The target is a galectin from Auriculariales sp. MPI-PUGE-AT-0066.

Target sequence: MSATAATTAPETFDLSAGGKKTLTYTLQPGARVKFHSKKYFSTMPPMFDNTSLELVDPANNVALHISVRRYDQKIVFNNKVNGSYGEEEVIPLTDVFNYEDATIEVIVQKKQFVINVDDETVKLFRKRGGGAANSVTYSVTNSLPAFEDPIQVAVVASHFCLGR

Starting binder sequence: QFFPPPAAARRALFRELIRILRENGQLSASDLDQLDEALADDDDDDDAAAADDDDDYTYRFLMRKLRRLMRRQQ

A model of the two together, with the target as the first chain:
């Protein structure tokens, strides 16, 4: 059987805090997900904040959790299986968001996720098992969003096409 | 357009970049584990094109950290 990998036209949508969107295709290697906000709020919030973006698989496990925490000055990366988070991987928030707007891009590779912010590669996150993600979520703790609501999401999925 | 170096030269460059960054405290334990896996896997994958793509983002990751380190040392 001969198969040709192809990308789709971008699937785009707005996502508000607390939102979840099921994608047309699962996120296989070669796929890209861009989260864009017209405004990154760089001001230190008065208490713990957590703006989270998640890639979720059909079993409702989180393949990739990205948490922007301005109060703690860090970005946390993790997975979640059967309701339990794995080991946190952390980068400092310093020099990650440098513009008024912000774009977080996740590139799906065979063994890892690549996380870019504004065209800089800030994290390589090893896949920890589970299925390919088929939905995205966006959440905000304490009503302290890091991004202007709604965010814009663009998904380019890679899929195999049988020859026509 | 810059032609990519042969895989052996790319891996040597990555090892040197990792050494410099590690010696300067710029790589976490998880970073090192991920990079060790990426470097260990050069002959067991049948998908050479995917490996080259992975190497491009590995390079970008390491170079960002190097540029930030160089700015701090000015």
């Amino acid at each position: 059987m001969s198969a040709t990998a192809a990308t789709t036209a971008p699937e785009t949508f707005d996502l508000s805090a607390g939102g979840k969107k099921t994608l047309t295709y699962t996120l296989q290697p070669g796929a890209r997900v861009k989260f864009h906000s017209k405004k990154y709020f760089s001001t230190m919030p008065p208490m713990f904040d957590n703006t989270s973006l998640e890639l979720v698989d059909p079993a409702n496990n989180v393949a990739l959790h990205i948490s922007v925490r301005r109060y703690d000055q860090k970005i946390v990366f993790n997975n979640k299986v059967n309701g339990s988070y794995g080991e946190e991987e952390v980068i400092p928030l310093t020099d990650v968001f440098n513009y008024e707007d912000a774009t977080i891009e996740v590139i799906v590779q065979k063994k890892q996720f690549v996380i870019n912010v504004d065209d800089e590669t800030v994290k390589l996150f090893r896949k920890r098992g589970g299925g390919a993600a088929n939905s995205v979520t966006y959440s905000v703790t304490n009503s302290l969003p890091a991004f202007e609501d709604p965010i814009q999401v663009a998904v380019v999925a890679s899929h195999f096409c049988l020859g026509r | 357009q810059f032609f990519p170096p042969p895989a052996a030269a790319r891996r040597a460059l990555f090892r040197e970049l990792i050494r410099i960054l590690r010696e300067n405290g710029q790589l976490s334990a998880s970073d090192l584990d991920q990079l060790d896996e990426a470097l260990a896997d050069d002959d067991d994958d049948d998908d050479a094109a995917a490996a080259d793509d992975d190497d491009d983002y590995t390079y970008r990751f390491l170079m960002r950290k190097l540029r930030r380190l160089m700015r701090r040392q000015q």

All structures and outcomes here are computed predictions of interface quality, untested by experiment.

The first candidate, D41->S, is predicted to be harmless but no improvement, so the starting design remains the parent sequence. Neither side chain at this binder loop position holds a steady contact with the target.

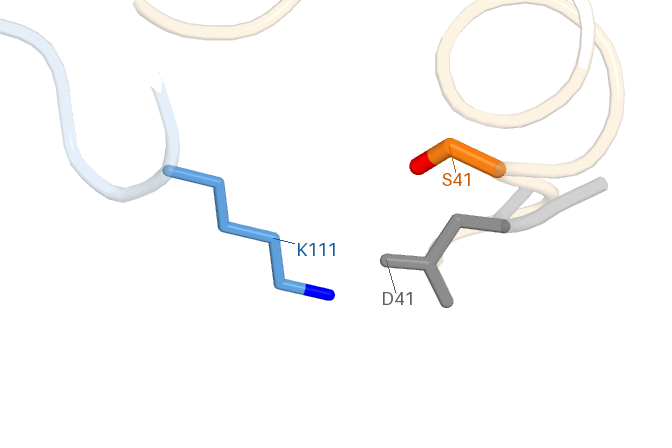
D41->S near target K111, with the old side chain gray, the new one orange and target residues blue. Only one of the repeated predictions is pictured each time, with dashes for its possible hydrogen bonds; the discussion ignores those that don't recur across predictions.

L35->D with R64->L is predicted to be very damaging. In binder helix 2, L35 only grazes target L124, and aspartate makes no lasting contact. In helix 3, leucine keeps R64's contact with target V122 but cannot replace its hydrogen bond to the D95 backbone. Binder R68 also loses its salt bridge to target D95. Either change could be responsible.

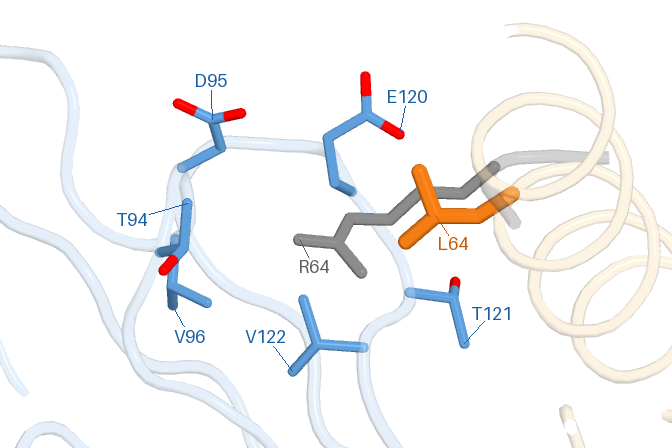
R64->L beside target D95 and V122.

F61->Y with R68->L, both in helix 3, scores level with the parent sequence. Tyrosine covers the same target strand as phenylalanine, T121 through L124. Leucine merely rests against target D95, giving up R68's salt bridge there and its hydrogen bond to the T94 backbone, so those bonds appear dispensable.

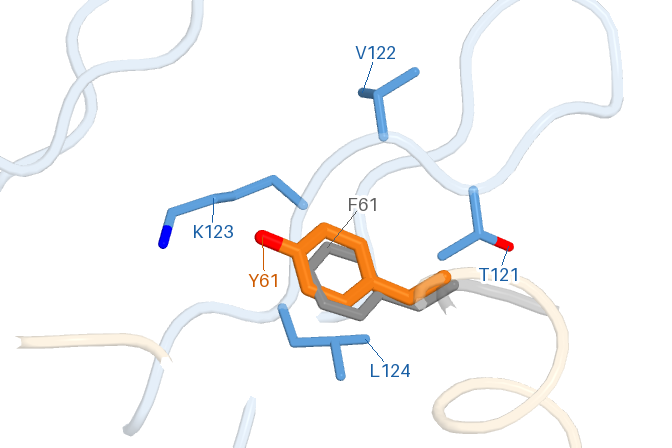
F61->Y against target T121, V122, K123 and L124.

Predicted affinity decreases sharply with F61->L and R64->V. The smaller L61 no longer reaches target K123. V64 only brushes target E120 and T121, losing the D95 backbone bond and the V122 contact, and binder R68 loses its bonds too. Shrinking both side chains probably leaves this patch poorly covered.

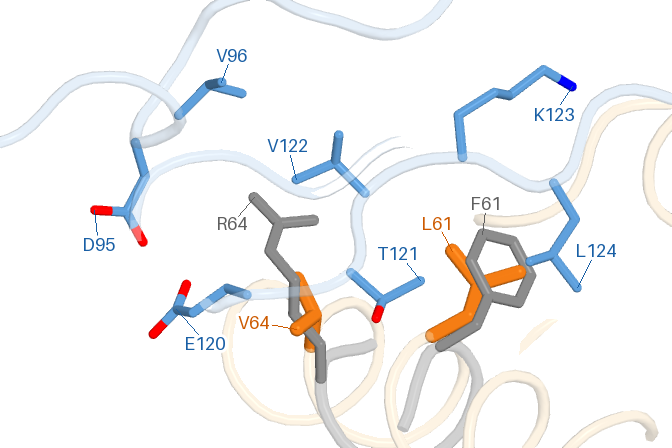
F61->L and R64->V near target D95 and the E120 to L124 strand.

D31->E with R64->K scores far below the parent sequence. Binder D31, in helix 2, normally forms a salt bridge with target K123, while R64 bonds to the D95 backbone. The candidate cannot be placed reliably, so its contacts are unknown. Both changes preserve charge, which suggests that length or shape matters at one or both positions.

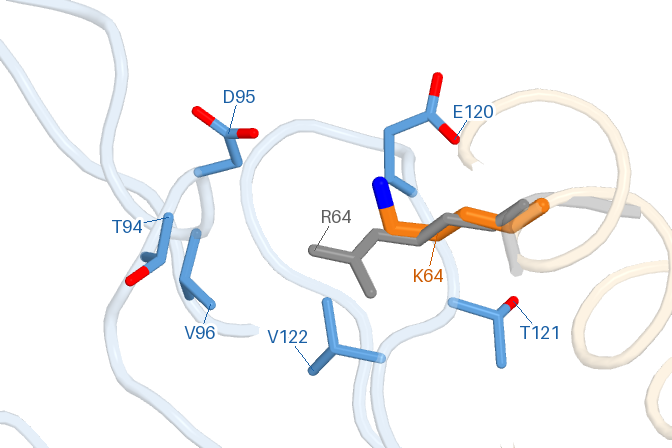
R64->K near target D95 and V122.

E37->L with F61->M is predicted to be harmful. In helix 2, leucine replaces a salt bridge to target R126 with simple packing. Methionine at 61 misses target V122, and binder R68 loses its bond to the T94 backbone. A flexible chain may cover the strand less well than a ring, though the lost salt bridge could also contribute.

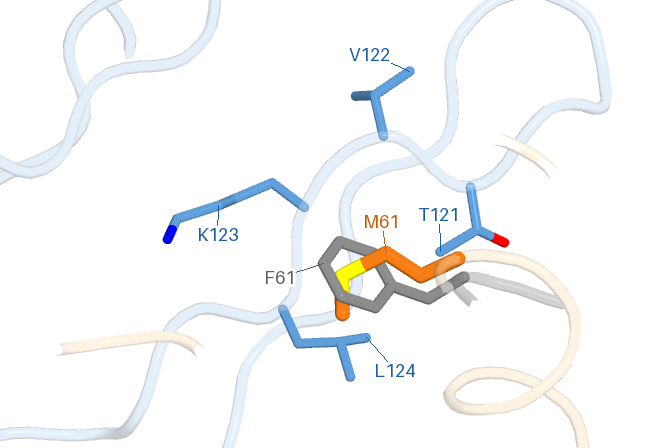
F61->M against target T121 through L124.

With D54->E, predicted affinity increases, and this candidate becomes the parent sequence. The longer side chain in helix 3 still touches target Q109 but loses aspartate's hydrogen bond to it. Elsewhere, binder Q34 gains a hydrogen bond to the target R126 backbone. The benefit may come from a small shift in how the binder sits, since the local contacts do not explain it.

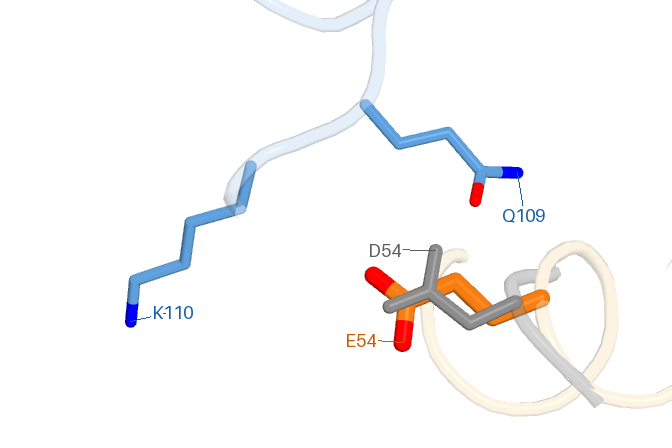
D54->E near target Q109 and K110.

E37->D is predicted to be tolerated, without gain, and is not kept. In the current parent sequence, binder E37 pairs with target K111, whereas the shorter aspartate just skims R126. That salt bridge seems to count for little.

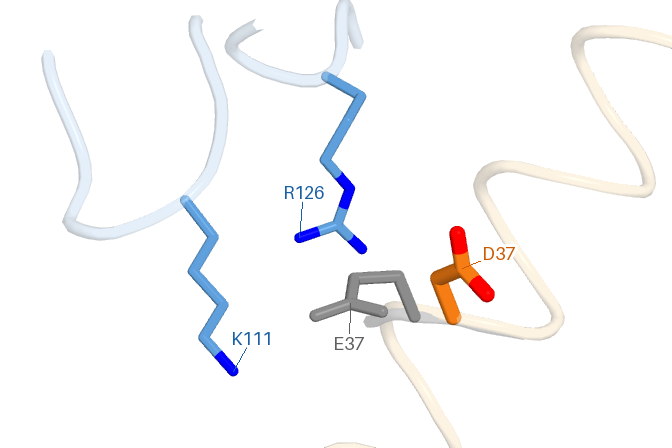
E37->D near target K111 and R126.

Combining D41->S and F61->Y leaves predicted affinity about the same, and neither is carried forward. Binder position 41 again has no steady partner, and tyrosine again spans target T121 through L124. The aromatic ring seems to be the useful feature, with the added hydroxyl making little difference.

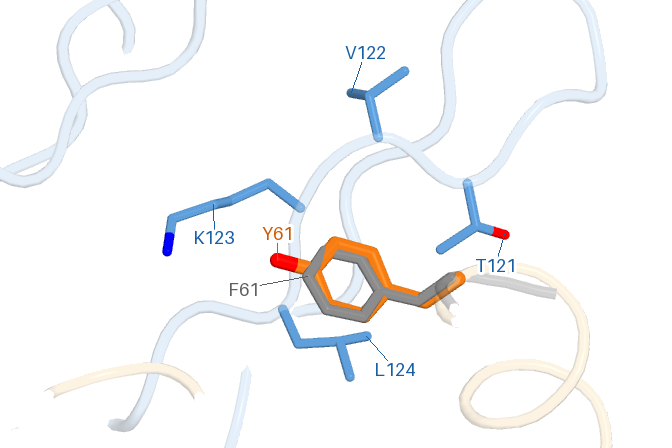
F61->Y beside the target strand from T121 to L124.

F61->E with R64->W is predicted to be very harmful. Glutamate keeps contact with target T121 and L124 but not V122 or K123, and puts a charge against a partly nonpolar surface. Tryptophan lies against target V96, E120 and V122 but lacks the D95 backbone bond. Whichever change costs more, the added bulk at 64 does not rescue the pair.

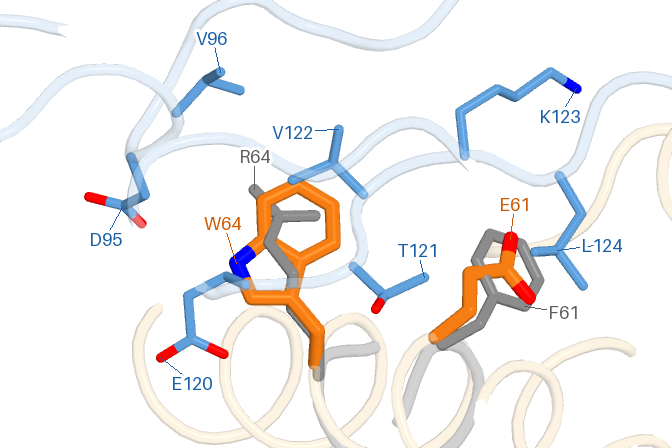
R64->W and F61->E near target V96 and E120 through L124.

On its own, Y57->D makes predicted affinity decrease steeply. This helix 3 tyrosine hydrogen-bonds to target R32 and lies against I107 and V114. Aspartate keeps the V114 contact and finds a hydrogen bond to Q109, but loses R32 and I107. A short, charged group is probably a poor substitute for a ring that covers nonpolar side chains while presenting a hydroxyl.

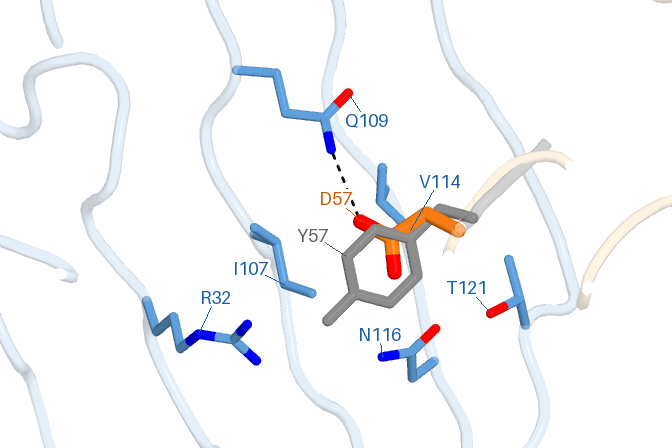
Y57->D among target R32, I107, Q109 and V114.

S30->H with Q34->R, both in helix 2, is predicted to be advantageous and becomes the parent sequence. Serine only touched target E89, whereas histidine contacts and hydrogen-bonds to both E87 and E89, a natural fit for a donor facing acidic residues. Arginine keeps glutamine's hydrogen bond to target Q112 and its contacts with L124 and R126, and adds packing against Q112. The pair comes out ahead even though R34 loses the R126 backbone bond and sits near R126's positive charge. How the gain divides between the two is unknown.

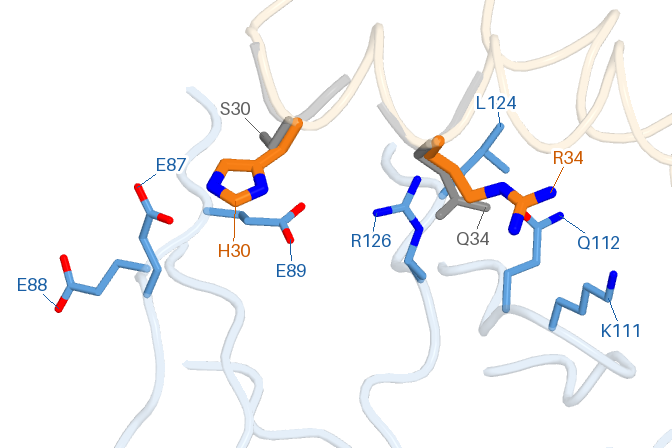
Q34->R and S30->H near target E87, E89, Q112, L124 and R126.

R34->Y with D44->G scores below the parent sequence. Tyrosine still lies against target L124 and R126 but abandons Q112. In the binder loop, glycine loses D44's salt bridge to target K111 and its backbone hydrogen bond to K110. Binder D33 also loses its backbone bond to target R126. Any of these polar losses could contribute.

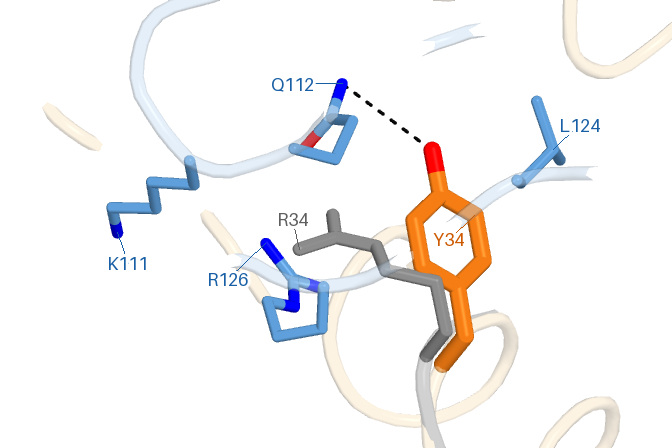
R34->Y near target Q112, L124 and R126.

R34->D with Y57->D is predicted to be severely damaging. The original residues hydrogen-bond to target Q112 and R32, respectively, but the candidate has no dependable binding arrangement to compare. Y57->D was already costly alone, so this says little about position 34.

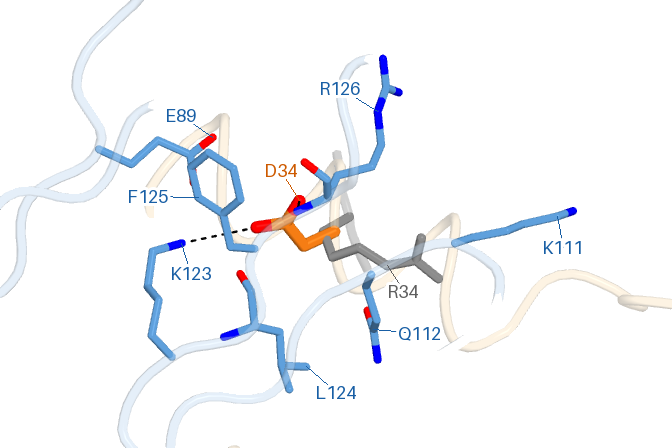
R34->D near target Q112, L124 and R126.

Pairing R34->D with T58->I also scores far below the parent sequence. D34 gains a salt bridge to target K123, but sits near the like charge of E89 and loses arginine's contacts with Q112, L124 and R126. The binder's D33 and D41 also lose bonds to target R126 and K111, respectively. Position 58, in helix 3, only grazes target L124 either way, making D34 the likelier cause.

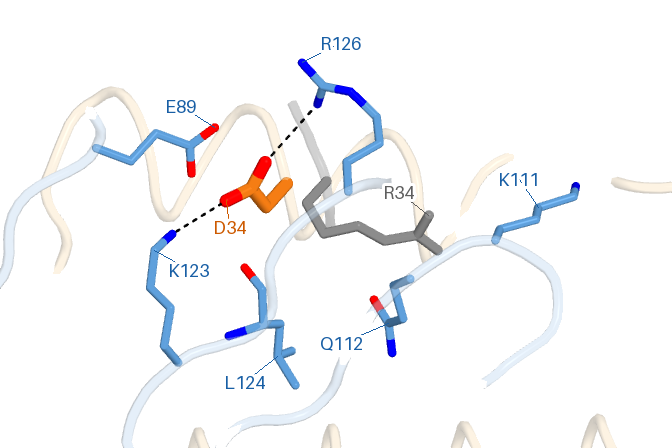
R34->D near target E89, Q112 and K123.

Y57->D alone, now on the parent sequence carrying H30 and R34, is again predicted to be very harmful. Aspartate once more trades target R32 and I107 for a hydrogen bond to Q109. The changes in helix 2 evidently cannot make up for the missing tyrosine.

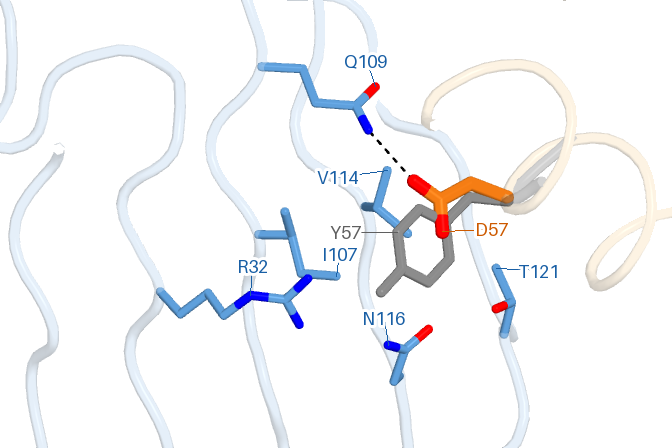
Y57->D near target R32, I107, Q109 and V114.

T58->I by itself is predicted to be harmless, with no gain, and is not kept. Isoleucine, like threonine, makes only glancing contact with target L124. This supports the inference that R34->D caused the large loss when the two were paired.

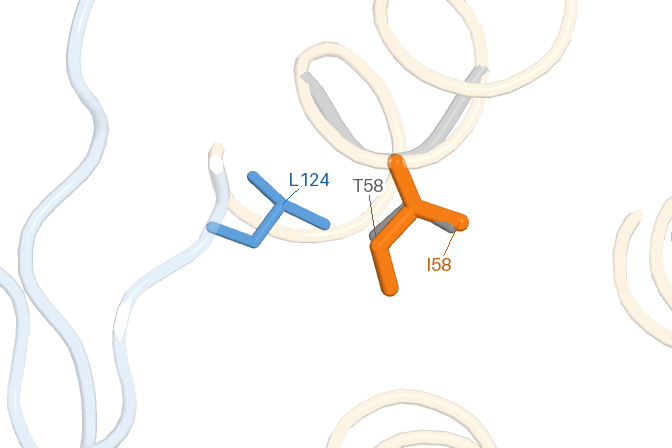
T58->I beside target L124.

With Y57->D and T58->I together, predicted affinity decreases. D57 again contacts target Q109 and V114 without reaching R32 or I107, and I58 stays at the fringe of L124. The drop is smaller than for Y57->D alone, a difference these contacts do not explain.

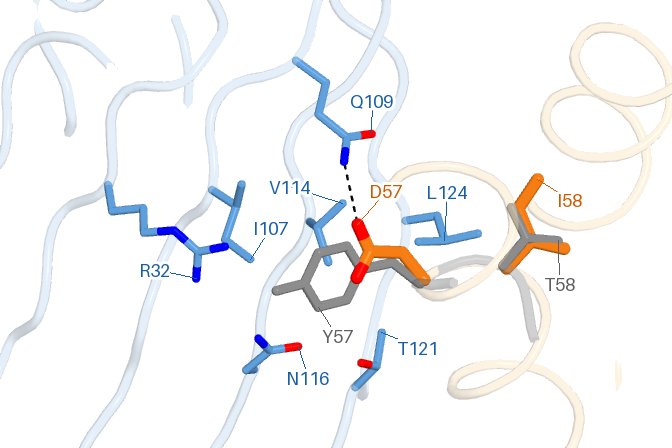
Y57->D and T58->I near target R32, I107, V114 and L124.

The best design overall carries D54->E, S30->H and Q34->R. It scores far above the starting design, and its interface is predicted with confidence.

Final binder sequence: QFFPPPAAARRALFRELIRILRENGQLSAHDLDRLDEALADDDDDDDAAAADDEDDYTYRFLMRKLRRLMRRQQ

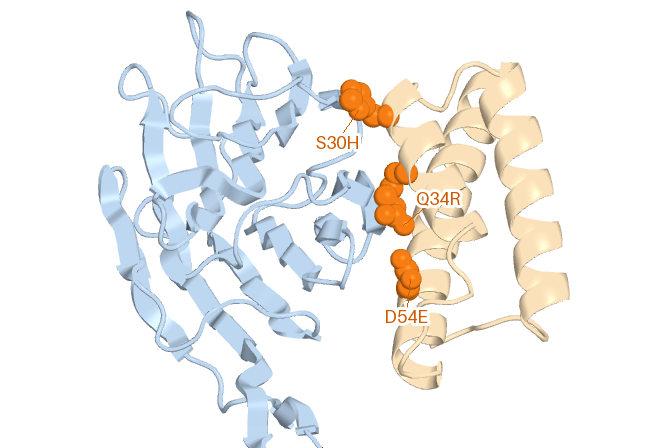
The final complex, with the target pale blue, the binder pale orange and the side chains that differ from the start shown as orange spheres.

For this target, the predictions favor two aromatic residues in binder helix 3: tyrosine at 57, reaching target R32, I107 and V114, and phenylalanine or tyrosine at 61, covering T121 through L124. They also favor arginine at 64, which bonds to the target D95 backbone and lies against V122. Every candidate replacing it fares much worse, although each carries a second change. Glutamate is preferred to aspartate at 54, for reasons that remain unclear.

In helix 2, the favored combination is histidine at 30, donating hydrogen bonds to target E87 and E89, with arginine at 34, long enough to bond to Q112 while covering L124. Salt bridges surround these contacts in the final model, including binder D31 to target K123, D44 to K111, R67 to E120 and R71 to D95, but none of those four is tested alone. Binder positions 37, 41, 58 and 68 tolerate at least one substitution each. The predictions argue against aspartate at 57 or 34 and, less directly, against losing the ring at 61 or the arginine at 64.